Designing a nanobody against a helix-hairpin-helix protein

The target was a helix-hairpin-helix DNA-binding motif class 1 domain-containing protein from Gammaproteobacteria.

Target sequence: MAGTVKKRAKVKNTSSLETIEGVGPKRRQMLLKYMGGLQGLRNASVEEIAKVPGISQGLAEKIFWSLKH

Starting nanobody, numbered sequentially along the chain: EVQLVESGGGLVQPGGSLRLSCAASGRTSSINPMAWYRQAPGKGRELVAGITGSGFLHYADSVKGRFTISRDNAKNTLYLQMNSLRPEDTAVYYCAAYVYRRAGGRPFVYGPVDYWGQGTLVTVSS

A model of the two together, with the target as the first chain:
Amino acid sequence: MAGTVKKRAKVKNTSSLETIEGVGPKRRQMLLKYMGGLQGLRNASVEEIAKVPGISQGLAEKIFWSLKH
Amino acid sequence: EVQLVESGGGLVQPGGSLRLSCAASGRTSSINPMAWYRQAPGKGRELVAGITGSGFLHYADSVKGRFTISRDNAKNTLYLQMNSLRPEDTAVYYCAAYVYRRAGGRPFVYGPVDYWGQGTLVTVSS
């Protein structure tokens, strides 16, 4: 069973999705599921993020920019 | 191919204001999000402000309420109005652009920053 948790190789790009206002464990799980992991999410457009169930347009914009840190 | 040229940097007193401009030229129709980054001496490059094609504005916490990003699509120019400047705002400021494209089966994917400008120095003297 392969885990989805990122560790050593992604230090500079380690995501802290739950530090984003409005993103709790449920939304984090959905985001990662729909985008195929953190790298897929980092490469997603705002429009693709907004298609994830429970993610509003405004929240998708916040997620997009938060991952550009 | 896209070229980004920043201007408007300089020396300013604390509390002062500057307006940065970033002129985009070349094949600019594929550019969607644009942003300002900055790099202070001895530090990494950090996102300051961003604007998406929808007009959504994003700011780093350290500049909220003091900086305003805007975009003139007719002139292909990105602006950063910087007010209430502080010594910690001293940095080289870079214009950044992301290209709208497809990857795999997804209709559009924004990659990493596709284009960087050469940078413009802002010095806020104490």

All structures and binding outcomes here were computed predictions, not experimental measurements.

Step 1. The variant with p.Pro33Ile, p.Met34Trp, p.Ile51Phe and p.Pro107Tyr roughly matched the starting nanobody in predicted binding. Neither had a convincing placement on the target, so these bulkier side chains across the three CDRs left no contacts to interpret. The starting design remained the current lead.

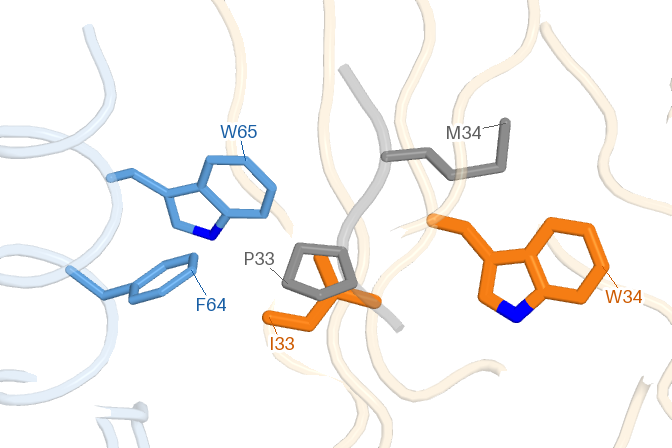
Binder replacements p.Pro33Ile and p.Met34Trp, old side chains gray and new ones orange, with target Phe64 and Trp65 in blue. Here and below, any dashes link polar atoms that lie close in one sampled model; the text counts only contacts that most of the models share.

Step 2. Under p.Pro107Leu, the modelled interface became stronger. The nanobody now docked, with the backbone of Leu107 in CDR3 hydrogen-bonded to the backbone of target Ser45 and the side chains of target Ser45 and Glu48. Proline lacks an amide hydrogen and restricts the chain, so removing it probably allowed this pairing. The variant became the current lead.

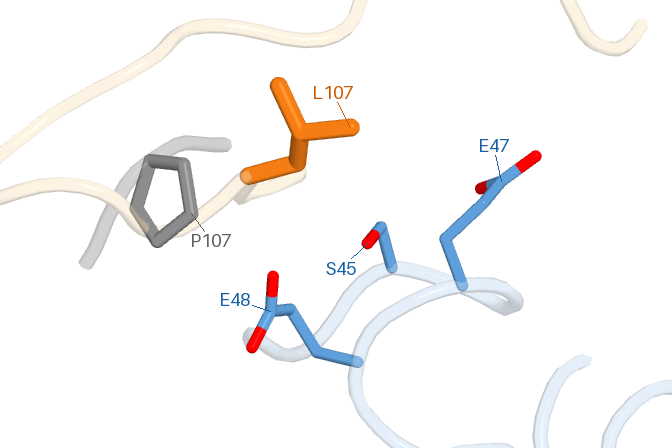
Replacement p.Pro107Leu with target Ser45, Glu47 and Glu48.

Step 3. With p.Pro33Asn, p.Leu107Pro and p.Val109Gly, the predicted grip was far looser than the current lead's. Binder Pro33 had rested against target Phe64 and Trp65, and binder Val109 had paired backbones with target Asn43. No reliable docking remained. Restoring proline at 107 was a likely cause, though the other replacements may have contributed.

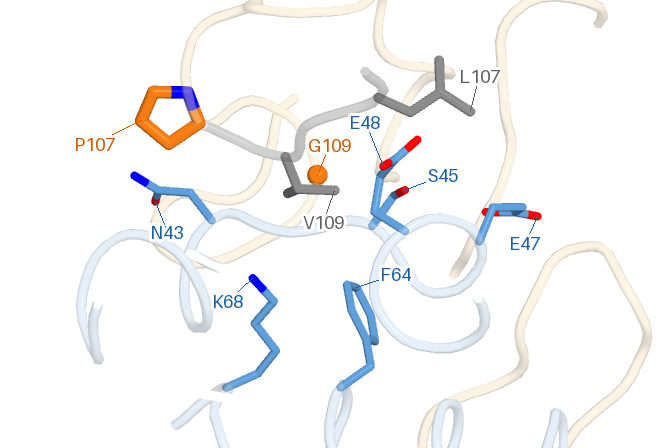
Replacements p.Leu107Pro and p.Val109Gly, overlaid on the earlier pose, with target Asn43, Ser45 and Phe64.

Step 4. The p.Ile51Leu, p.Phe56Arg, p.His58Ala and p.Leu107Ile variant greatly underperformed the current lead in predicted binding. In CDR2, Phe56 had covered target Gly58, Glu61 and Trp65, and binder His58 had also leaned on that tryptophan. Losing both rings may explain why the placement became uncertain, but no replacement was tested alone.

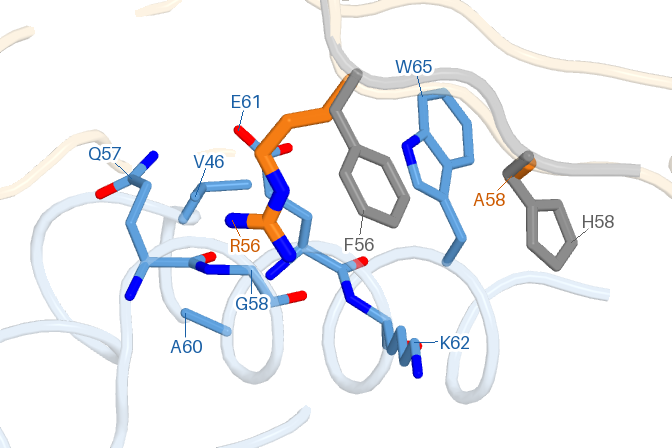
Replacements p.Phe56Arg and p.His58Ala, overlaid on the earlier pose, with target Gly58, Glu61 and Trp65.

Step 5. Under p.Pro33Leu, p.Gly50Val, p.Tyr100Ser and p.Gly111Thr, the computed interface became much weaker, with no dependable arrangement. Binder Pro33 and Gly50 had bordered target Trp65, where larger side chains might crowd the ring. Binder Tyr100 had lain against target Ser45 and hydrogen-bonded to the target's Val46 backbone, a reach serine probably could not match.

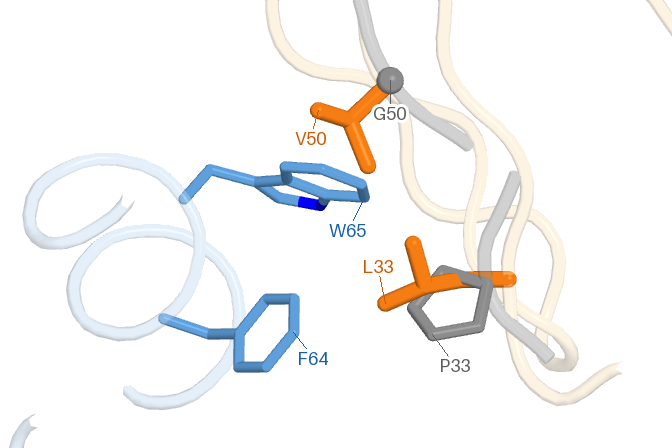
Replacements p.Pro33Leu and p.Gly50Val, overlaid on the earlier pose, with target Phe64 and Trp65.

Step 6. With p.Met34Ile, p.His58Phe and p.Leu107Pro, the expected grip was looser than the current lead's. Binder Met34 had grazed target Trp65, while binder His58 had packed against it. Once again, a design with proline at 107 lacked a settled position, consistent with a need for the backbone pairing to target Ser45.

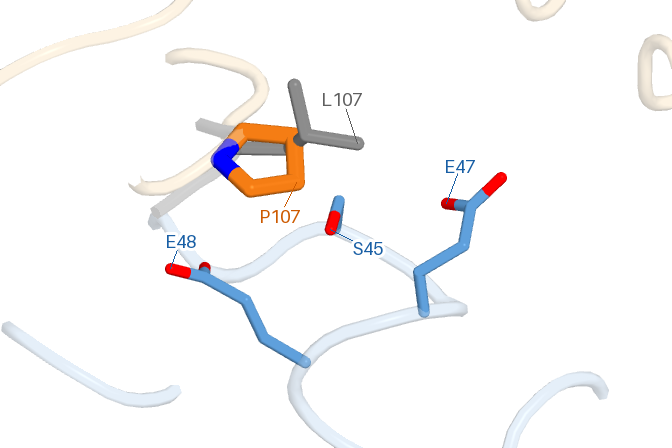
Replacement p.Leu107Pro with target Ser45, Glu47 and Glu48.

Step 7. The p.Tyr98Val, p.Tyr100His, p.Arg106Met and p.Leu107Gln variant fell far short of the current lead in predicted binding. Methionine could not keep the salt bridge from binder Arg106 to target Glu48, and valine lacked the ring that binder Tyr98 had set against target Trp65. Any of these CDR3 changes could have contributed to the loss of reliable docking.

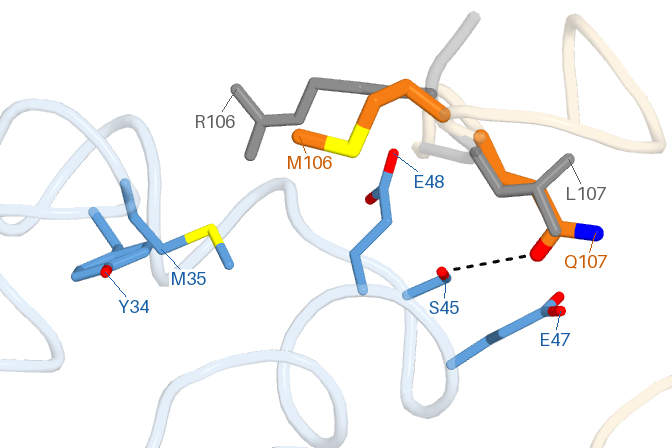
Replacements p.Leu107Gln and p.Arg106Met with target Tyr34, Ser45 and Glu48.

Step 8. Under p.Gly50Phe, p.Phe56Asn and p.Val109Trp, the modelled interface became far weaker, and no credible complex emerged. Large rings replaced binder Gly50, beside target Trp65, and binder Val109, against target Phe64, while position 56 lost its own. Crowding and lost packing were both plausible causes.

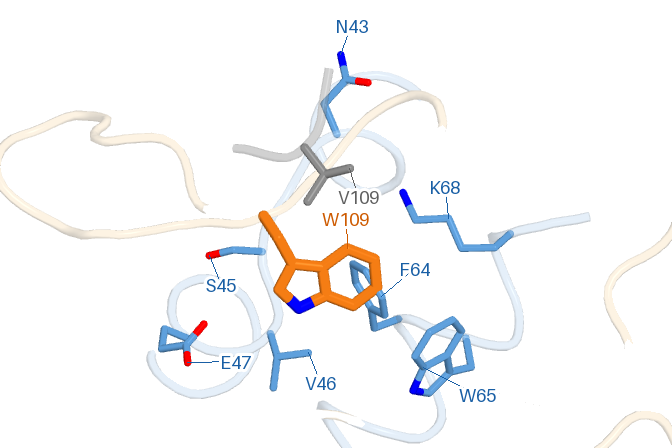
Replacement p.Val109Trp, overlaid on the earlier pose, with target Asn43, Phe64 and Lys68.

Step 9. With p.Thr52Leu, p.Tyr98Trp, p.Phe108Leu and p.Tyr110Arg, the predicted grip was tighter than before. Binder Thr52 had hydrogen-bonded to target Glu61, whereas leucine nestled against target Val46, Phe64 and Trp65, a nonpolar patch suited to it. Binder Trp98 reached target Lys68 as well as Trp65, and the backbones of binder Val109 and Arg110 bonded to that lysine. Binder Leu108 only brushed target Asn43, and binder Ser54 and Tyr100 lost hydrogen bonds. Better hydrophobic packing may have outweighed those losses. All four replacements entered the current lead.

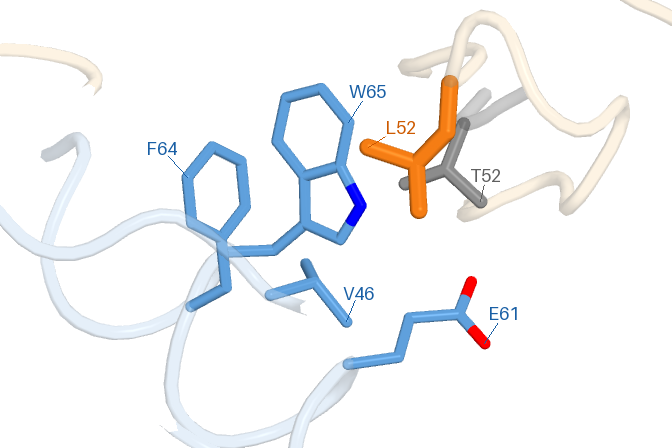
Replacement p.Thr52Leu with target Val46, Glu61, Phe64 and Trp65.

Step 10. The p.Pro33Asn, p.Arg106Met, p.Leu107Phe and p.Arg110Tyr variant trailed the current lead badly in computed binding, and could not be placed reliably. Binder Arg106 had hydrogen-bonded to the backbone of target Tyr34, which methionine's side chain cannot do. Polar asparagine probably also suited target Phe64 and Trp65 less well than binder Pro33 had.

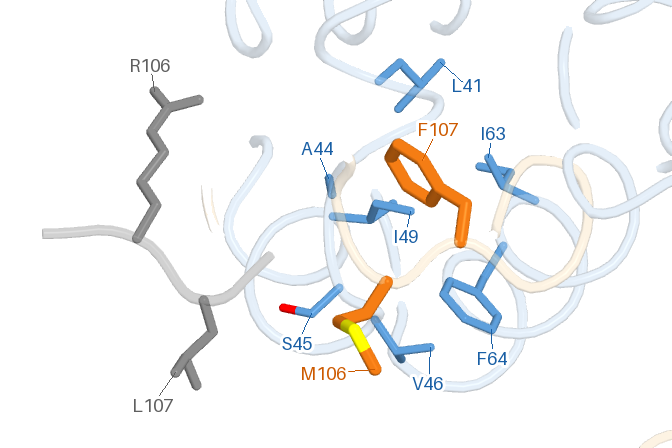
Replacements p.Leu107Phe and p.Arg106Met, overlaid on the earlier pose, with target Ala44, Ser45 and Val46.

Step 11. Under p.His58Phe, p.Trp98Glu, p.Val109Trp and p.Arg110His, the predicted interface became much weaker, with no trustworthy placement. Glutamate put a charge where binder Trp98 had offered a broad ring to target Trp65 and Lys68. Tryptophan at binder position 109 may also have disturbed the backbone pairing with target Asn43.

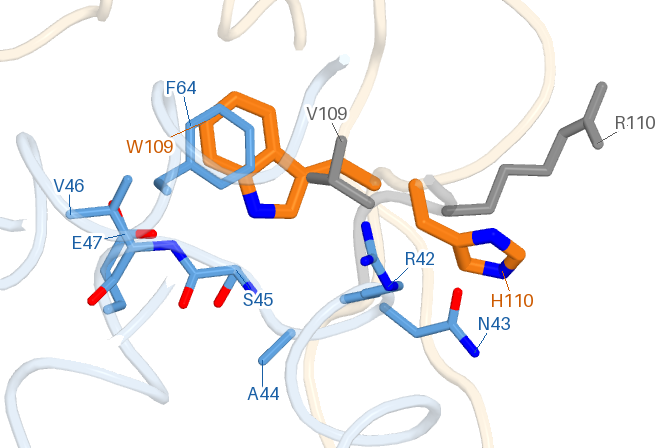
Replacements p.Val109Trp and p.Arg110His with target Asn43, Ser45 and Phe64.

Step 12. With p.Gly50Lys, p.Phe56Leu and p.Val109Leu, the modelled grip was far looser, and the docking became uncertain. Lysine brought a long, charged side chain to a position bordering target Trp65. The leucines may also have fitted poorly where binder Phe56 had met target Glu61 and binder Val109 had met target Ser45 and Phe64.

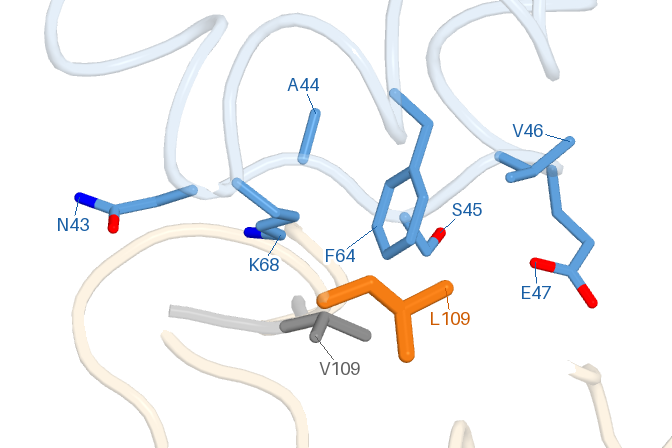
Replacement p.Val109Leu, overlaid on the earlier pose, with target Asn43, Ser45 and Phe64.

Step 13. The p.Ser29Phe, p.Arg101Tyr and p.Gly111Val variant far outperformed the current lead in predicted binding. Binder Gly111 had offered target Asn43 a backbone hydrogen bond, whereas valine packed against target Arg42 and Asn43, perhaps stiffening CDR3 too. Binder Tyr101 only skimmed target Asn43, and position 29 made no lasting contact before or after. Binder Ser54 regained its bond to target Glu61, and binder Leu108 and Val109 engaged target Asn43 more closely, while the backbone bonds to target Lys68 disappeared. The credit could not be divided, and all three replacements were carried forward.

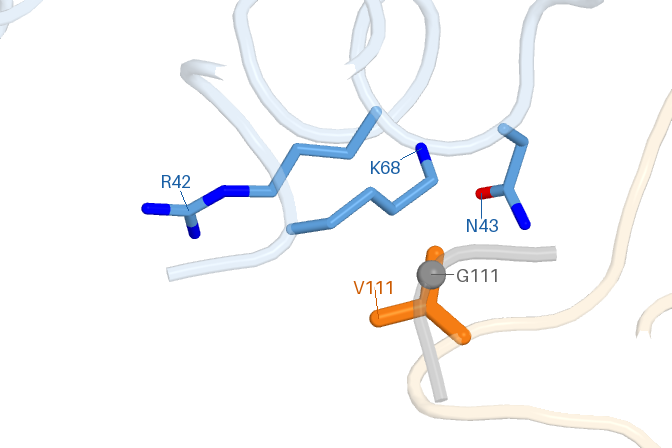
Replacement p.Gly111Val with target Arg42, Asn43 and Lys68.

Step 14. Under p.Phe56Trp, the computed interface became far weaker. Tryptophan added a hydrogen bond to target Glu61 but lost phenylalanine's contact with target Trp65. The nanobody shifted, separating binder Pro33 from target Trp65 and breaking the backbone pairing of binder Leu107 with target Ser45. The larger ring apparently could not fit the existing arrangement.

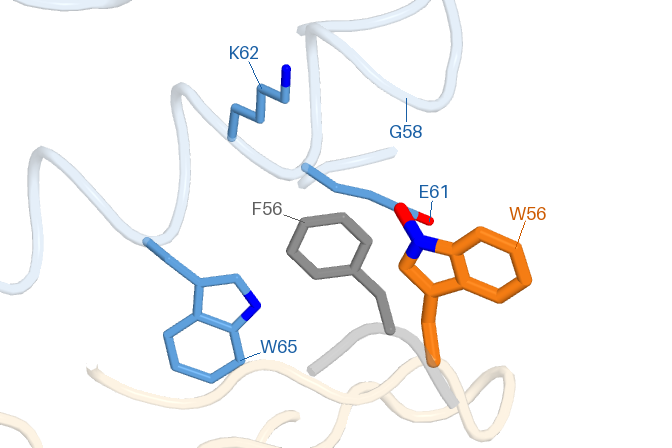
Replacement p.Phe56Trp with target Gly58, Glu61, Lys62 and Trp65.

Step 15. With p.Phe56Glu, the predicted grip was much looser than the current lead's. The new carboxylate sat close to target Glu61, probably repelling it, and packing against target Trp65 was gone. The nanobody moved, losing the bond from its Ser54 to target Glu61 and the contact of its Arg106 with target Glu48.

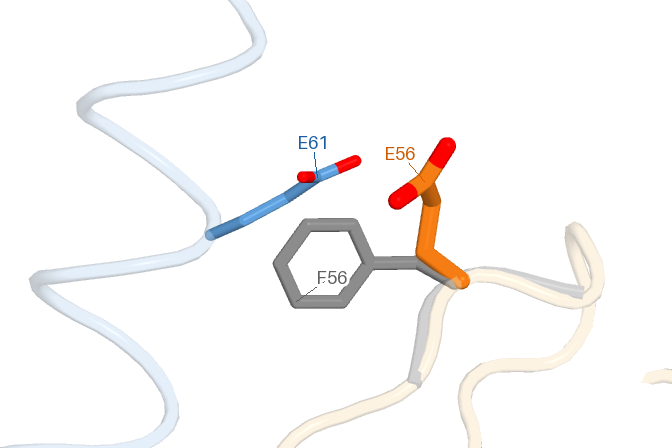
Replacement p.Phe56Glu with target Glu61, the earlier binder overlaid on the new pose.

Step 16. The p.Trp98Tyr variant underperformed the current lead in modelled binding. Tyrosine kept the contact with target Lys68 but, in this design, no longer packed against target Trp65. This reversal isolated one replacement from step 9 and suggested that the larger indole helped by spanning both residues.

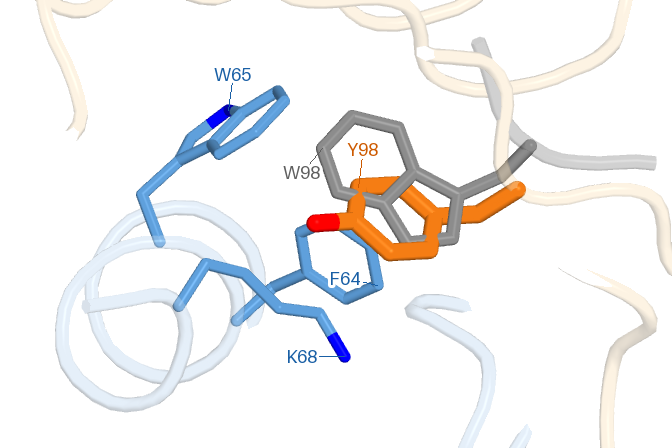
Replacement p.Trp98Tyr with target Phe64, Trp65 and Lys68.

Step 17. Under p.Ser54Tyr, the predicted interface became much weaker. Serine's hydrogen bond to target Glu61 gave way to glancing contacts with target Val46, Gln57 and Glu61, and binder Pro33 came off target Trp65. Tyrosine presumably held its hydroxyl too far out to stand in for serine's.

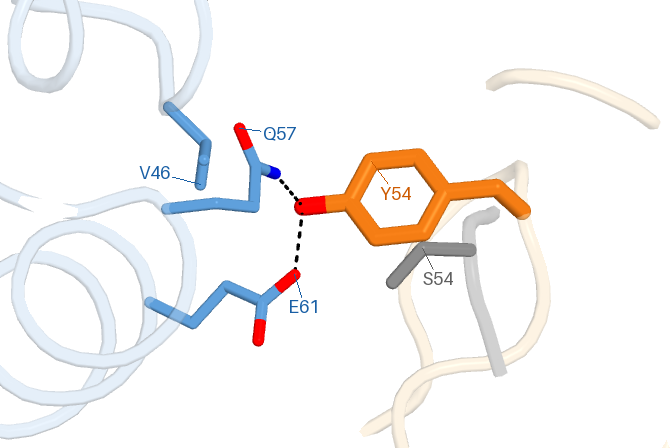
Replacement p.Ser54Tyr with target Val46, Gln57 and Glu61.

Step 18. With p.Gly50Ala, the expected grip was far looser than before. Binder Gly50 had made only faint contact with target Trp65, yet an added methyl group abolished reliable docking. Either space was tight or the backbone needed glycine, and both readings fit the earlier variants carrying valine, phenylalanine or lysine there.

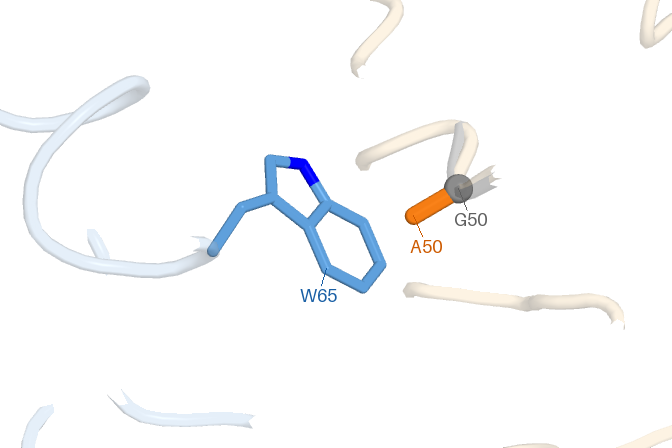
Replacement p.Gly50Ala, overlaid on the earlier pose, with target Trp65.

The best design came from step 13, with a confidently modelled interface and far better predicted binding than the start. It carried p.Ser29Phe, p.Thr52Leu, p.Tyr98Trp, p.Arg101Tyr, p.Pro107Leu, p.Phe108Leu, p.Tyr110Arg and p.Gly111Val.

Final sequence: EVQLVESGGGLVQPGGSLRLSCAASGRTFSINPMAWYRQAPGKGRELVAGILGSGFLHYADSVKGRFTISRDNAKNTLYLQMNSLRPEDTAVYYCAAWVYYRAGGRLLVRVPVDYWGQGTLVTVSS

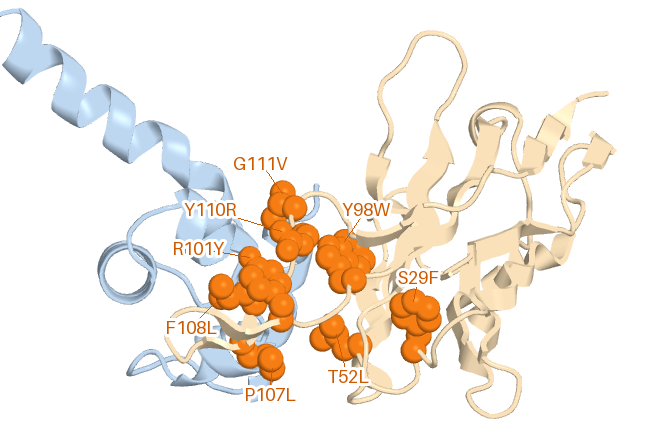
The final complex, target pale blue and binder pale orange, with side chains that differ from the start as orange spheres.

The predictions favored a binder that surrounded target Trp65 with nonpolar and aromatic side chains: Pro33, Ala35, Leu52, Phe56, His58, Trp98 and framework Leu47. Single replacements gave the clearest preferences on this face of the binder, namely phenylalanine at 56, tryptophan over tyrosine at 98, glycine at 50, and a small hydrogen-bonding serine at 54 facing target Glu61.

They also favored a CDR3 whose backbone at Leu107 and Val109 paired with target Ser45 and Asn43. Binder Arg106 beside target Glu48 and binder Val111 against target Arg42 and Asn43 flanked that stretch, although neither was tested alone. The things to avoid in the binder were proline at 107, added bulk at 50 or 54, and a larger ring or negative charge at 56.